# Reshaping a minibinder against YybR

The target was the putative HTH-type transcriptional regulator YybR: MADGSGLDELVGERRRLLDEVLDKWSISVLMLLCDSPQRFSRLKRSLGGITQKSLTLTLRRLERNGMVERIVISSSPVAVEYRITELGRSIESPLVAMSEWAVANLTAVDQARARYDARLDADGEGRGSR

The starting minibinder was: MDLLEQLRKELEILGNKGETLEMLEAFKRALENSPDKEEVKFVGYLLLAVIRRAARITENPNATEEEKKEAVEKMKEIFYSFLNSL

This is the structural model for those sequences.
């Protein structure tokens, strides 16, 4: 069986999951919920800057992916909290790894940027002089 | 609760109140002085992950005292590296 179409679909699903989880609001929600379950309004206040629509979509995606649970804590009136799952907590390790990589490699990246910018300045100087 | 409250709680697990206050004040100044407060907040959430990792190591009864000290020092290194780049 040609594995290209099946492999492409599997790669697409992993990329889609990464996009959903590594989104700025997704990471922020997960990190806030590590401390304790929280109501929607408290999450929105803590995040600041996020719209109600964006938080709703973010929570739905996280719930659909099994990273957050929506818990009904009362029914009259309805009260809901969101809680991080064990799967949701597992994102901490890759976040730490990426943070460590950034710290360890920023000097090398800055040096590469400087070399690139120096070539552009030399090319621009040549272009501007001509 | 909010980002500053969670940073405080996690740093306090690490046990050094003087350093906790210094780190919180450094973060507060970065947040107050930045023209892009959402960027600083996002960095704060990344730093929560790093601090929680260190806190878990310090609370692990199977971790040696050397491992606990190294985890705290590595966490501080990452913390100030990110803040100094803001």

All structures and binding effects described here were predicted, and none were measured.

## Helices 3 and 4 against the target's helices

For V50N and F82N, the first replacements in the binder, the predicted binding verdict was strongly unfavorable. N50 settled against target V96 and hydrogen-bonded to target S99, both of which valine had only grazed. F82, however, had rested on target S99 and V103, and N82 scarcely reached V103. Burying polar amides in place of hydrophobic groups may have cost more than the hydrogen bond repaid. The starting design remained the parent sequence, the base for the next variant.

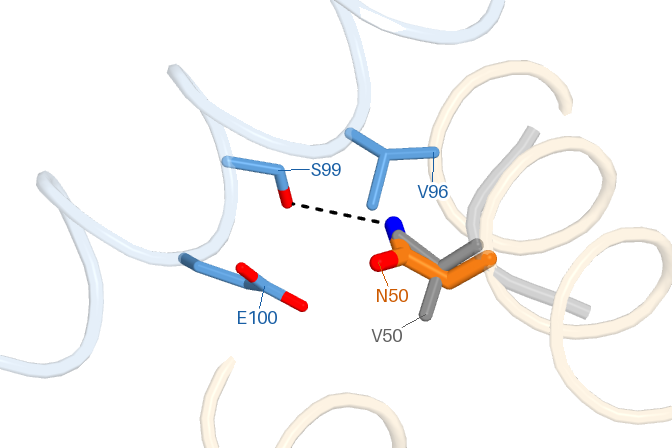
V50N near target V96, S99 and E100, with the old side chain gray, the new one orange and target residues blue. The close-ups each come from a single predicted structure, whose polar contacts are dashed; the text goes by what most predictions agree on, which may be fewer bonds.

F42W with F82T was likely a setback for binding. Binder F42 had lain against target K24 and I27, whereas the larger tryptophan kept only K24. Threonine, like asparagine before it, gave up most of the packing at position 82, probably because it was too short. Binder L46 gained contact with target L95, but the variant was dropped.

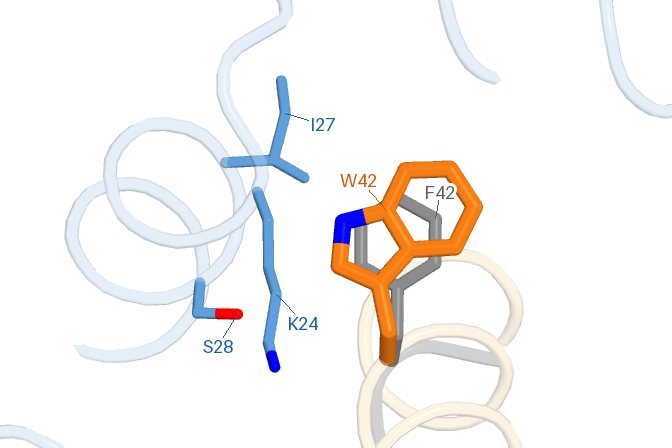
F42W beside target K24, I27 and S28.

The A49M and R53Y variant was predicted to bind far worse. Binder A49 had sat just within reach of target M31, E92, L95 and V96, while R53 leaned on V96. The variant could not be placed reliably on the target, so there were no new contacts to interpret. Crowding by methionine was one possibility, and loss of the arginine's charge another.

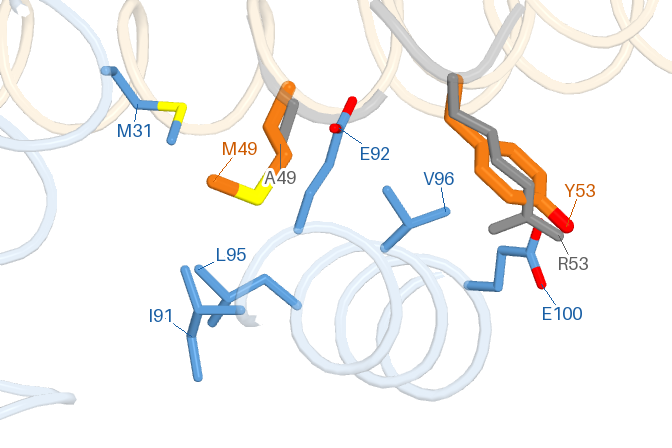
A49M and R53Y with target M31, E92, L95, V96 and E100.

Looking at K41R and A49P, the computed verdict was favorable. Proline nestled against target M31, E92 and V96, which alanine had only skimmed. R41, like the lysine before it, stayed at the fringe of target L47 and G48. Proline often disrupts helices, but here its compact ring plausibly filled a shallow gap, although its effect was not separated from that of K41R. Both replacements entered the parent sequence.

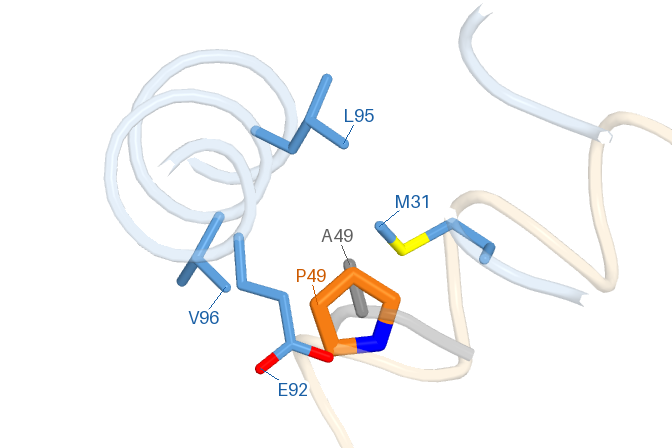
A49P among target M31, E92, L95 and V96.

## Charged residues around the rim

E10H with E38I was likely an improvement. Binder E10 had lacked a stable partner and, in the starting design, sat near the similarly negative target D35. Histidine removed that charge, packed against D35 and hydrogen-bonded to it. I38 kept the glutamate's contact with target W25 but lost target G49 and a salt bridge to target K24, which binder E39 took over. Binder R52 also gained a salt bridge to D35. Relief of repulsion may have helped, and both replacements were carried forward.

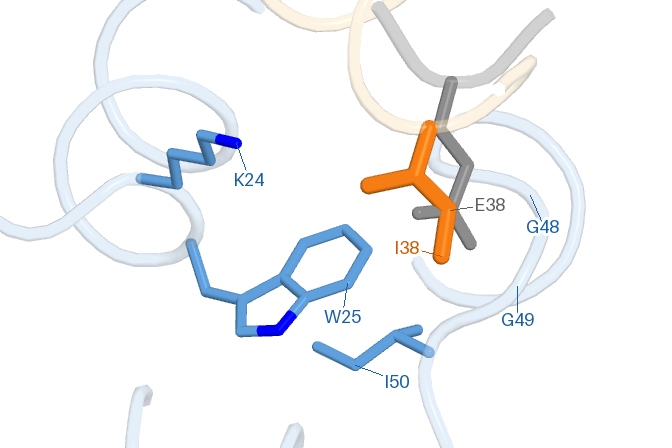
E38I near target K24, W25, G48 and G49.

With K74E and I78L, the modelled interface bound worse. Binder K74 had formed a salt bridge with target E100, whereas E74 found no lasting contact, as might be expected of an acid facing another acid. L78 retained target V103 and added packing against E100, but this apparently could not make up for the reversed charge. Neither replacement was kept.

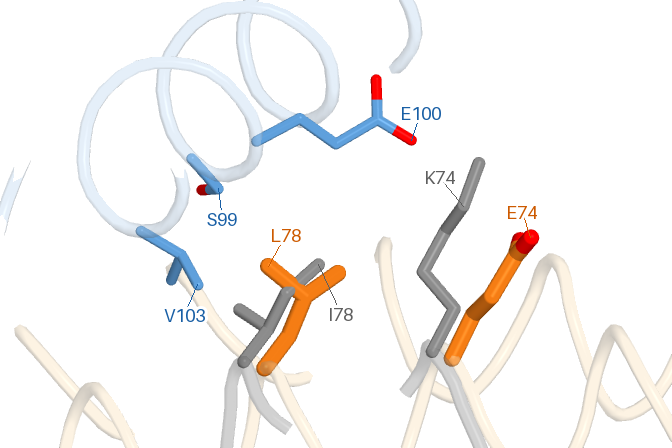
I78L and K74E opposite target S99, E100 and V103.

For L21E and R53E, the predicted verdict was unfavorable. Binder R53 had covered target V96 and paired with target E100; glutamate lost the salt bridge and only brushed V96. This again suggested that the area around E100 suited positive partners. Position 21, on the binder's helix 2, held no persistent target contact before or after, so any effect there was presumably indirect.

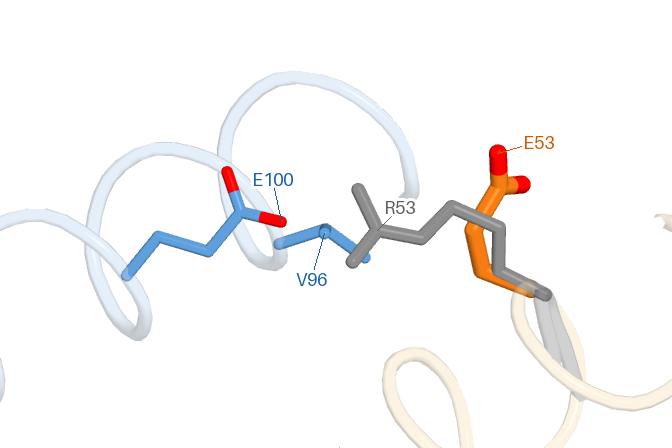
R53E beside target V96 and E100.

## The start of helix 3

I38D with Y45M was likely a gain for binding. Aspartate exchanged packing against target W25 for a hydrogen bond to the backbone of target G49, in a loop. Methionine kept the tyrosine's contacts with target S28 and L32, but lost target M31, L47 and a hydrogen bond to the S46 backbone. Meanwhile, binder L48 reached M31, and the backbone of binder M1 hydrogen-bonded to target Q38. A slimmer, flexible side chain at 45 may have let the helix seat better, though neither replacement was tested alone. This variant became the parent sequence.

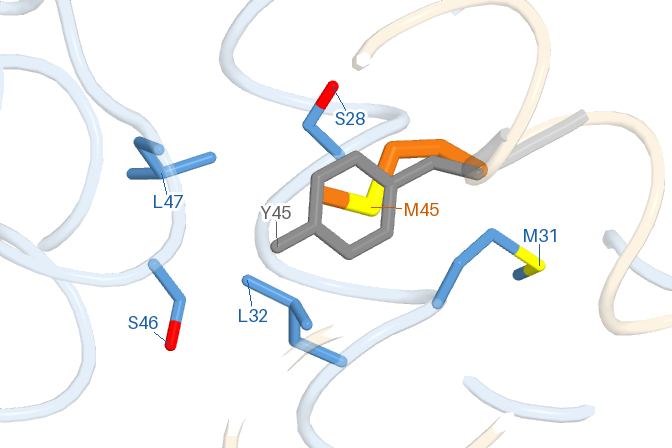
Y45M among target S28, M31, L32, S46 and L47.

The D38E and I78M variant was computed to bind less well. E38 traded the backbone hydrogen bond for a salt bridge with target K24 and packing against W25 and G49. M78 spread from target V103 onto S99 and E100. These local gains did not explain the outcome. Losses farther away may have mattered, since binder M1 let go of target Q38 and binder Q6 stopped packing against target L32 and D35.

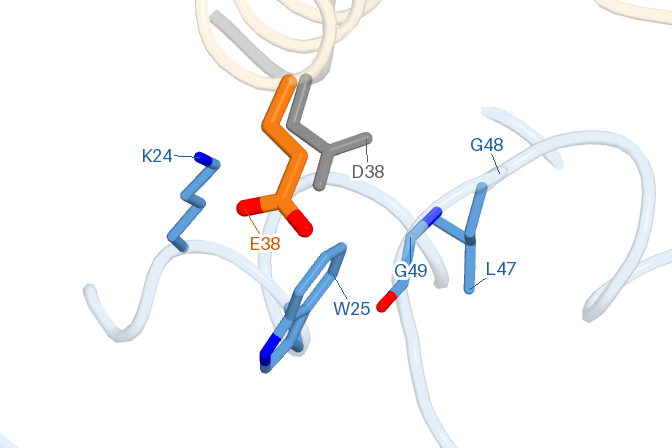
D38E near target K24, W25 and G49.

## Helix 1 and the central patch

Looking at Q6K and L46Y, the expected effect on binding was unfavorable. Binder Q6 had hydrogen-bonded to the backbone of target L32; lysine stayed against L32 but exchanged that bond for a salt bridge with target D35. Y46 pressed on target L95, which leucine had hardly touched, while binder F42 shifted from target I27 to W25. Either the lost backbone bond or that shift could have outweighed the gains.

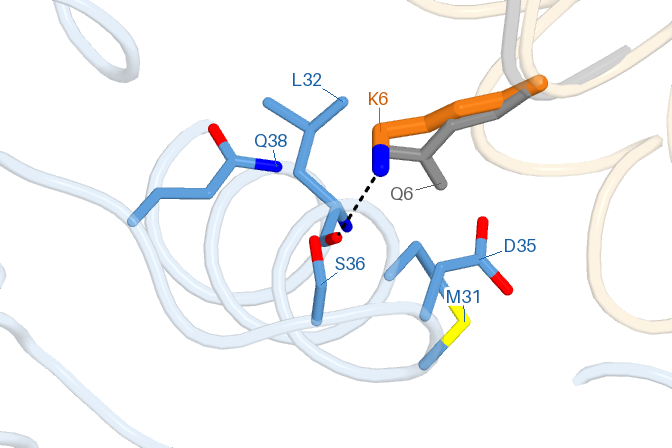
Q6K beside target L32, D35 and Q38.

P49S with K74R was likely a step backward. Serine held on to target E92 but lost the proline's hydrophobic partners, M31 and V96, consistent with the ring having filled a gap. R74 preserved the lysine's positive charge, yet lost the salt bridge with target E100. Side-chain geometry therefore seemed to matter there as well as charge.

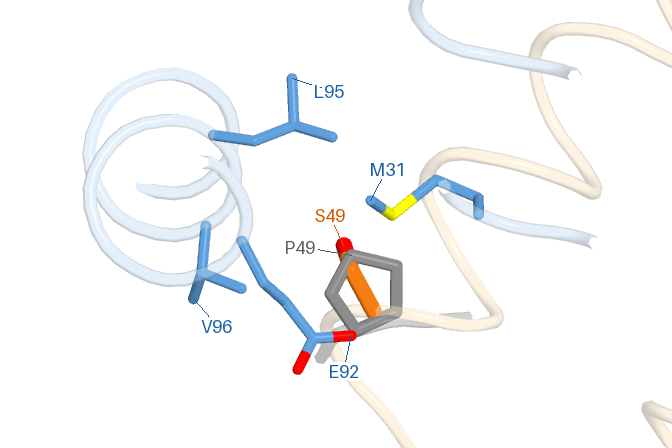
P49S among target M31, E92, L95 and V96.

For the F42Y and F82Y variant, predicted binding was about the same. Y42 lay against target K24 and I27 just as phenylalanine had. Y82 stayed on target S99 and added a hydrogen bond to it, but lost V103. Both sites appeared to tolerate a hydroxyl on the same six-membered ring. With no clear gain, the parent sequence kept its phenylalanines.

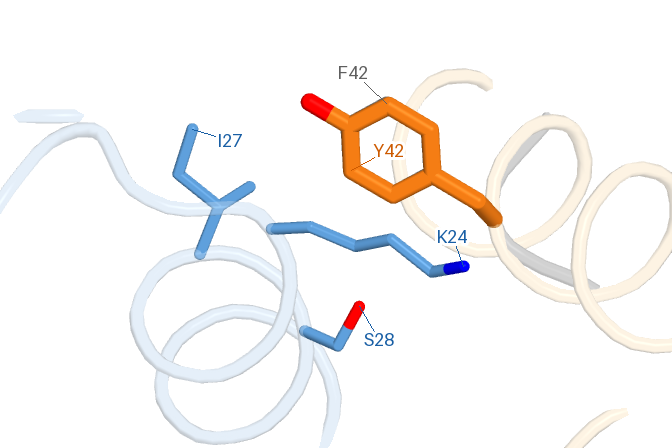
F42Y beside target K24, I27 and S28.

On R41S and M45I, the modelled verdict was unfavorable. Binder R41 had by now come to rest on target G48, while the short serine merely grazed target S46. I45 added target M31 to the methionine's contacts, but binder Q6 lost its packing against target L32 and D35. Reduced reach at 41, or a stiffer, branched side chain at 45, may have altered how the binder sat.

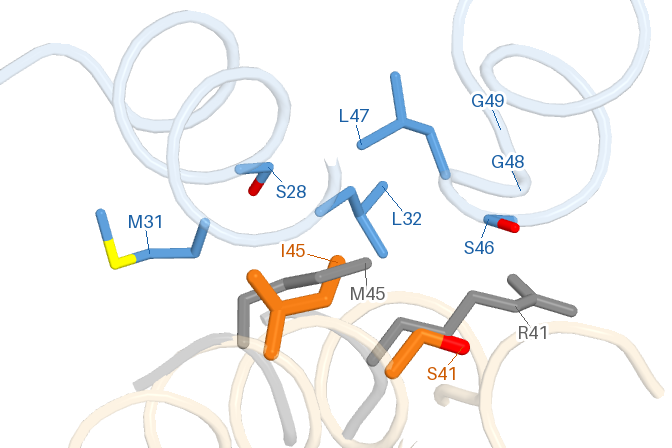
M45I and R41S with target S28, M31, L32, S46 and G48.

Q6E with M45L was likely a setback. Glutamate cannot donate a hydrogen bond as glutamine does, and E6 lost the bond to the target L32 backbone. It formed a salt bridge with target R42, but also put negative charge beside target D35, a plausible penalty. L45 touched target S28 and L32 as methionine had, although binder L48 slipped off target M31.

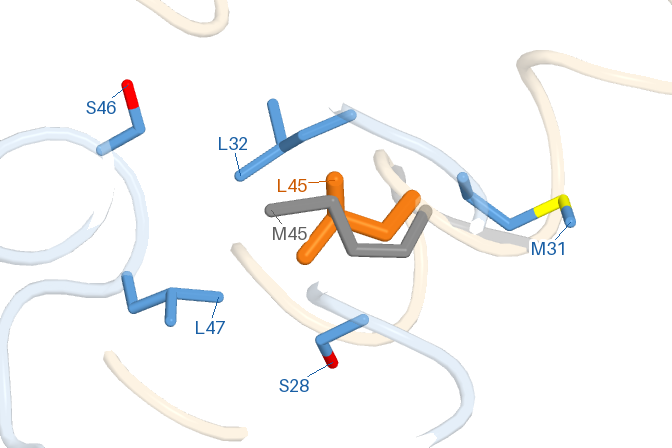
M45L near target S28, M31 and L32.

## The N-terminus and the acidic patch

The M1Q and R52H variant was predicted to bind much worse. Binder R52 had hydrogen-bonded to the backbone of target M31, packed against C34 and formed salt bridges with D35 and E92. Histidine, shorter and mostly neutral, kept only C34. Q1 lost the backbone bond to target Q38, but that bond had also vanished in the roughly neutral double-tyrosine variant. The arginine's network was thus the likelier cause, though it was not isolated.

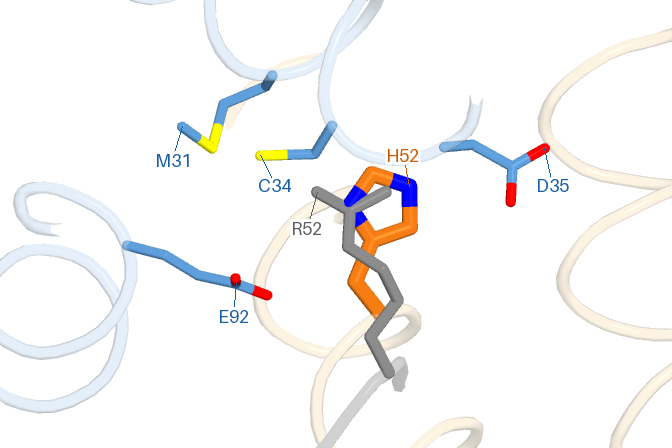
R52H among target M31, C34, D35 and E92.

Looking at D2H and Q6W, the computed binding verdict was unfavorable. Where aspartate had made only glancing contact, H2 hydrogen-bonded to target R45 and lay against it and S46. W6 extended the glutamine's packing to target Q38 but lost the L32 backbone bond. Farther off, binder R53 left target V96, and binder R56 lost its salt bridge with target E92. Added bulk at this end may have disturbed helix 3.

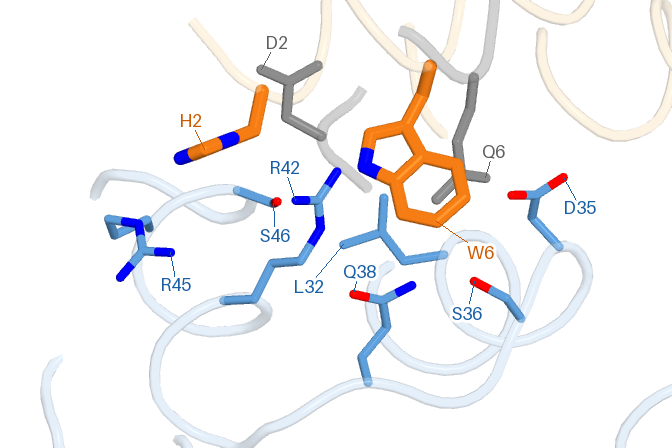
Q6W and D2H with target L32, D35, Q38, R45 and S46.

## The surface from target L95 to V103

L46F with F82I was likely a loss for binding. F46 reached target L95 and M98, and I82 kept the phenylalanine's partners, target S99 and V103, so the local contacts offered no clear explanation. An aromatic ring may have fitted better at 82, or extra bulk at 46 may have been unwelcome, as the L46Y variant also hinted. The parent sequence stayed unchanged.

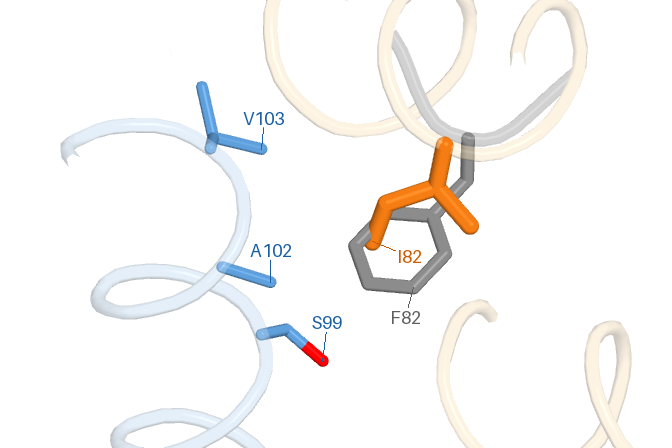
F82I beside target S99, A102 and V103.

## The whole interface

The best design came from the I38D and Y45M variant and was predicted to bind far better than the start. Relative to that start, it carried E10H, E38D, K41R, Y45M and A49P: MDLLEQLRKHLEILGNKGETLEMLEAFKRALENSPDKDEVRFVGMLLLPVIRRAARITENPNATEEEKKEAVEKMKEIFYSFLNSL

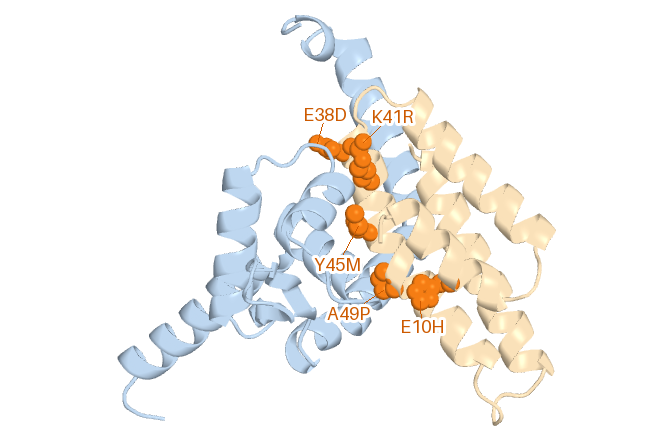
The final complex, with the target pale blue, the binder pale orange and side chains that differ from the start as orange spheres.

Against YybR, the predictions favored a helix 3 with well-fitted hydrophobic side chains: phenylalanine or tyrosine at 42 against target K24 and I27, flexible methionine at 45 against S28 and L32, and compact proline at 49 between M31, E92 and V96. On helix 4, they favored phenylalanine or tyrosine at 82 near target S99, with binder I78 resting on V103.

Around that center, they favored positive charges facing the target's acids: binder R52 toward D35 and E92, R56 toward E92, and R53 and K74 toward E100. The best design also used binder Q6, D38 and R52 to hydrogen-bond to the target's backbone, H10 to engage target D35, and the long R41 to reach target G48.

The predictions argued against acids at binder positions 6, 10, 53 and 74, small polar residues at 82, a shorter side chain at 52, and extra bulk at 6, 46 or 49. Because replacements came in pairs, each of these preferences remained an inference. New contacts often came with losses elsewhere, so the predictions favored the fit of the whole interface over added packing at any one site.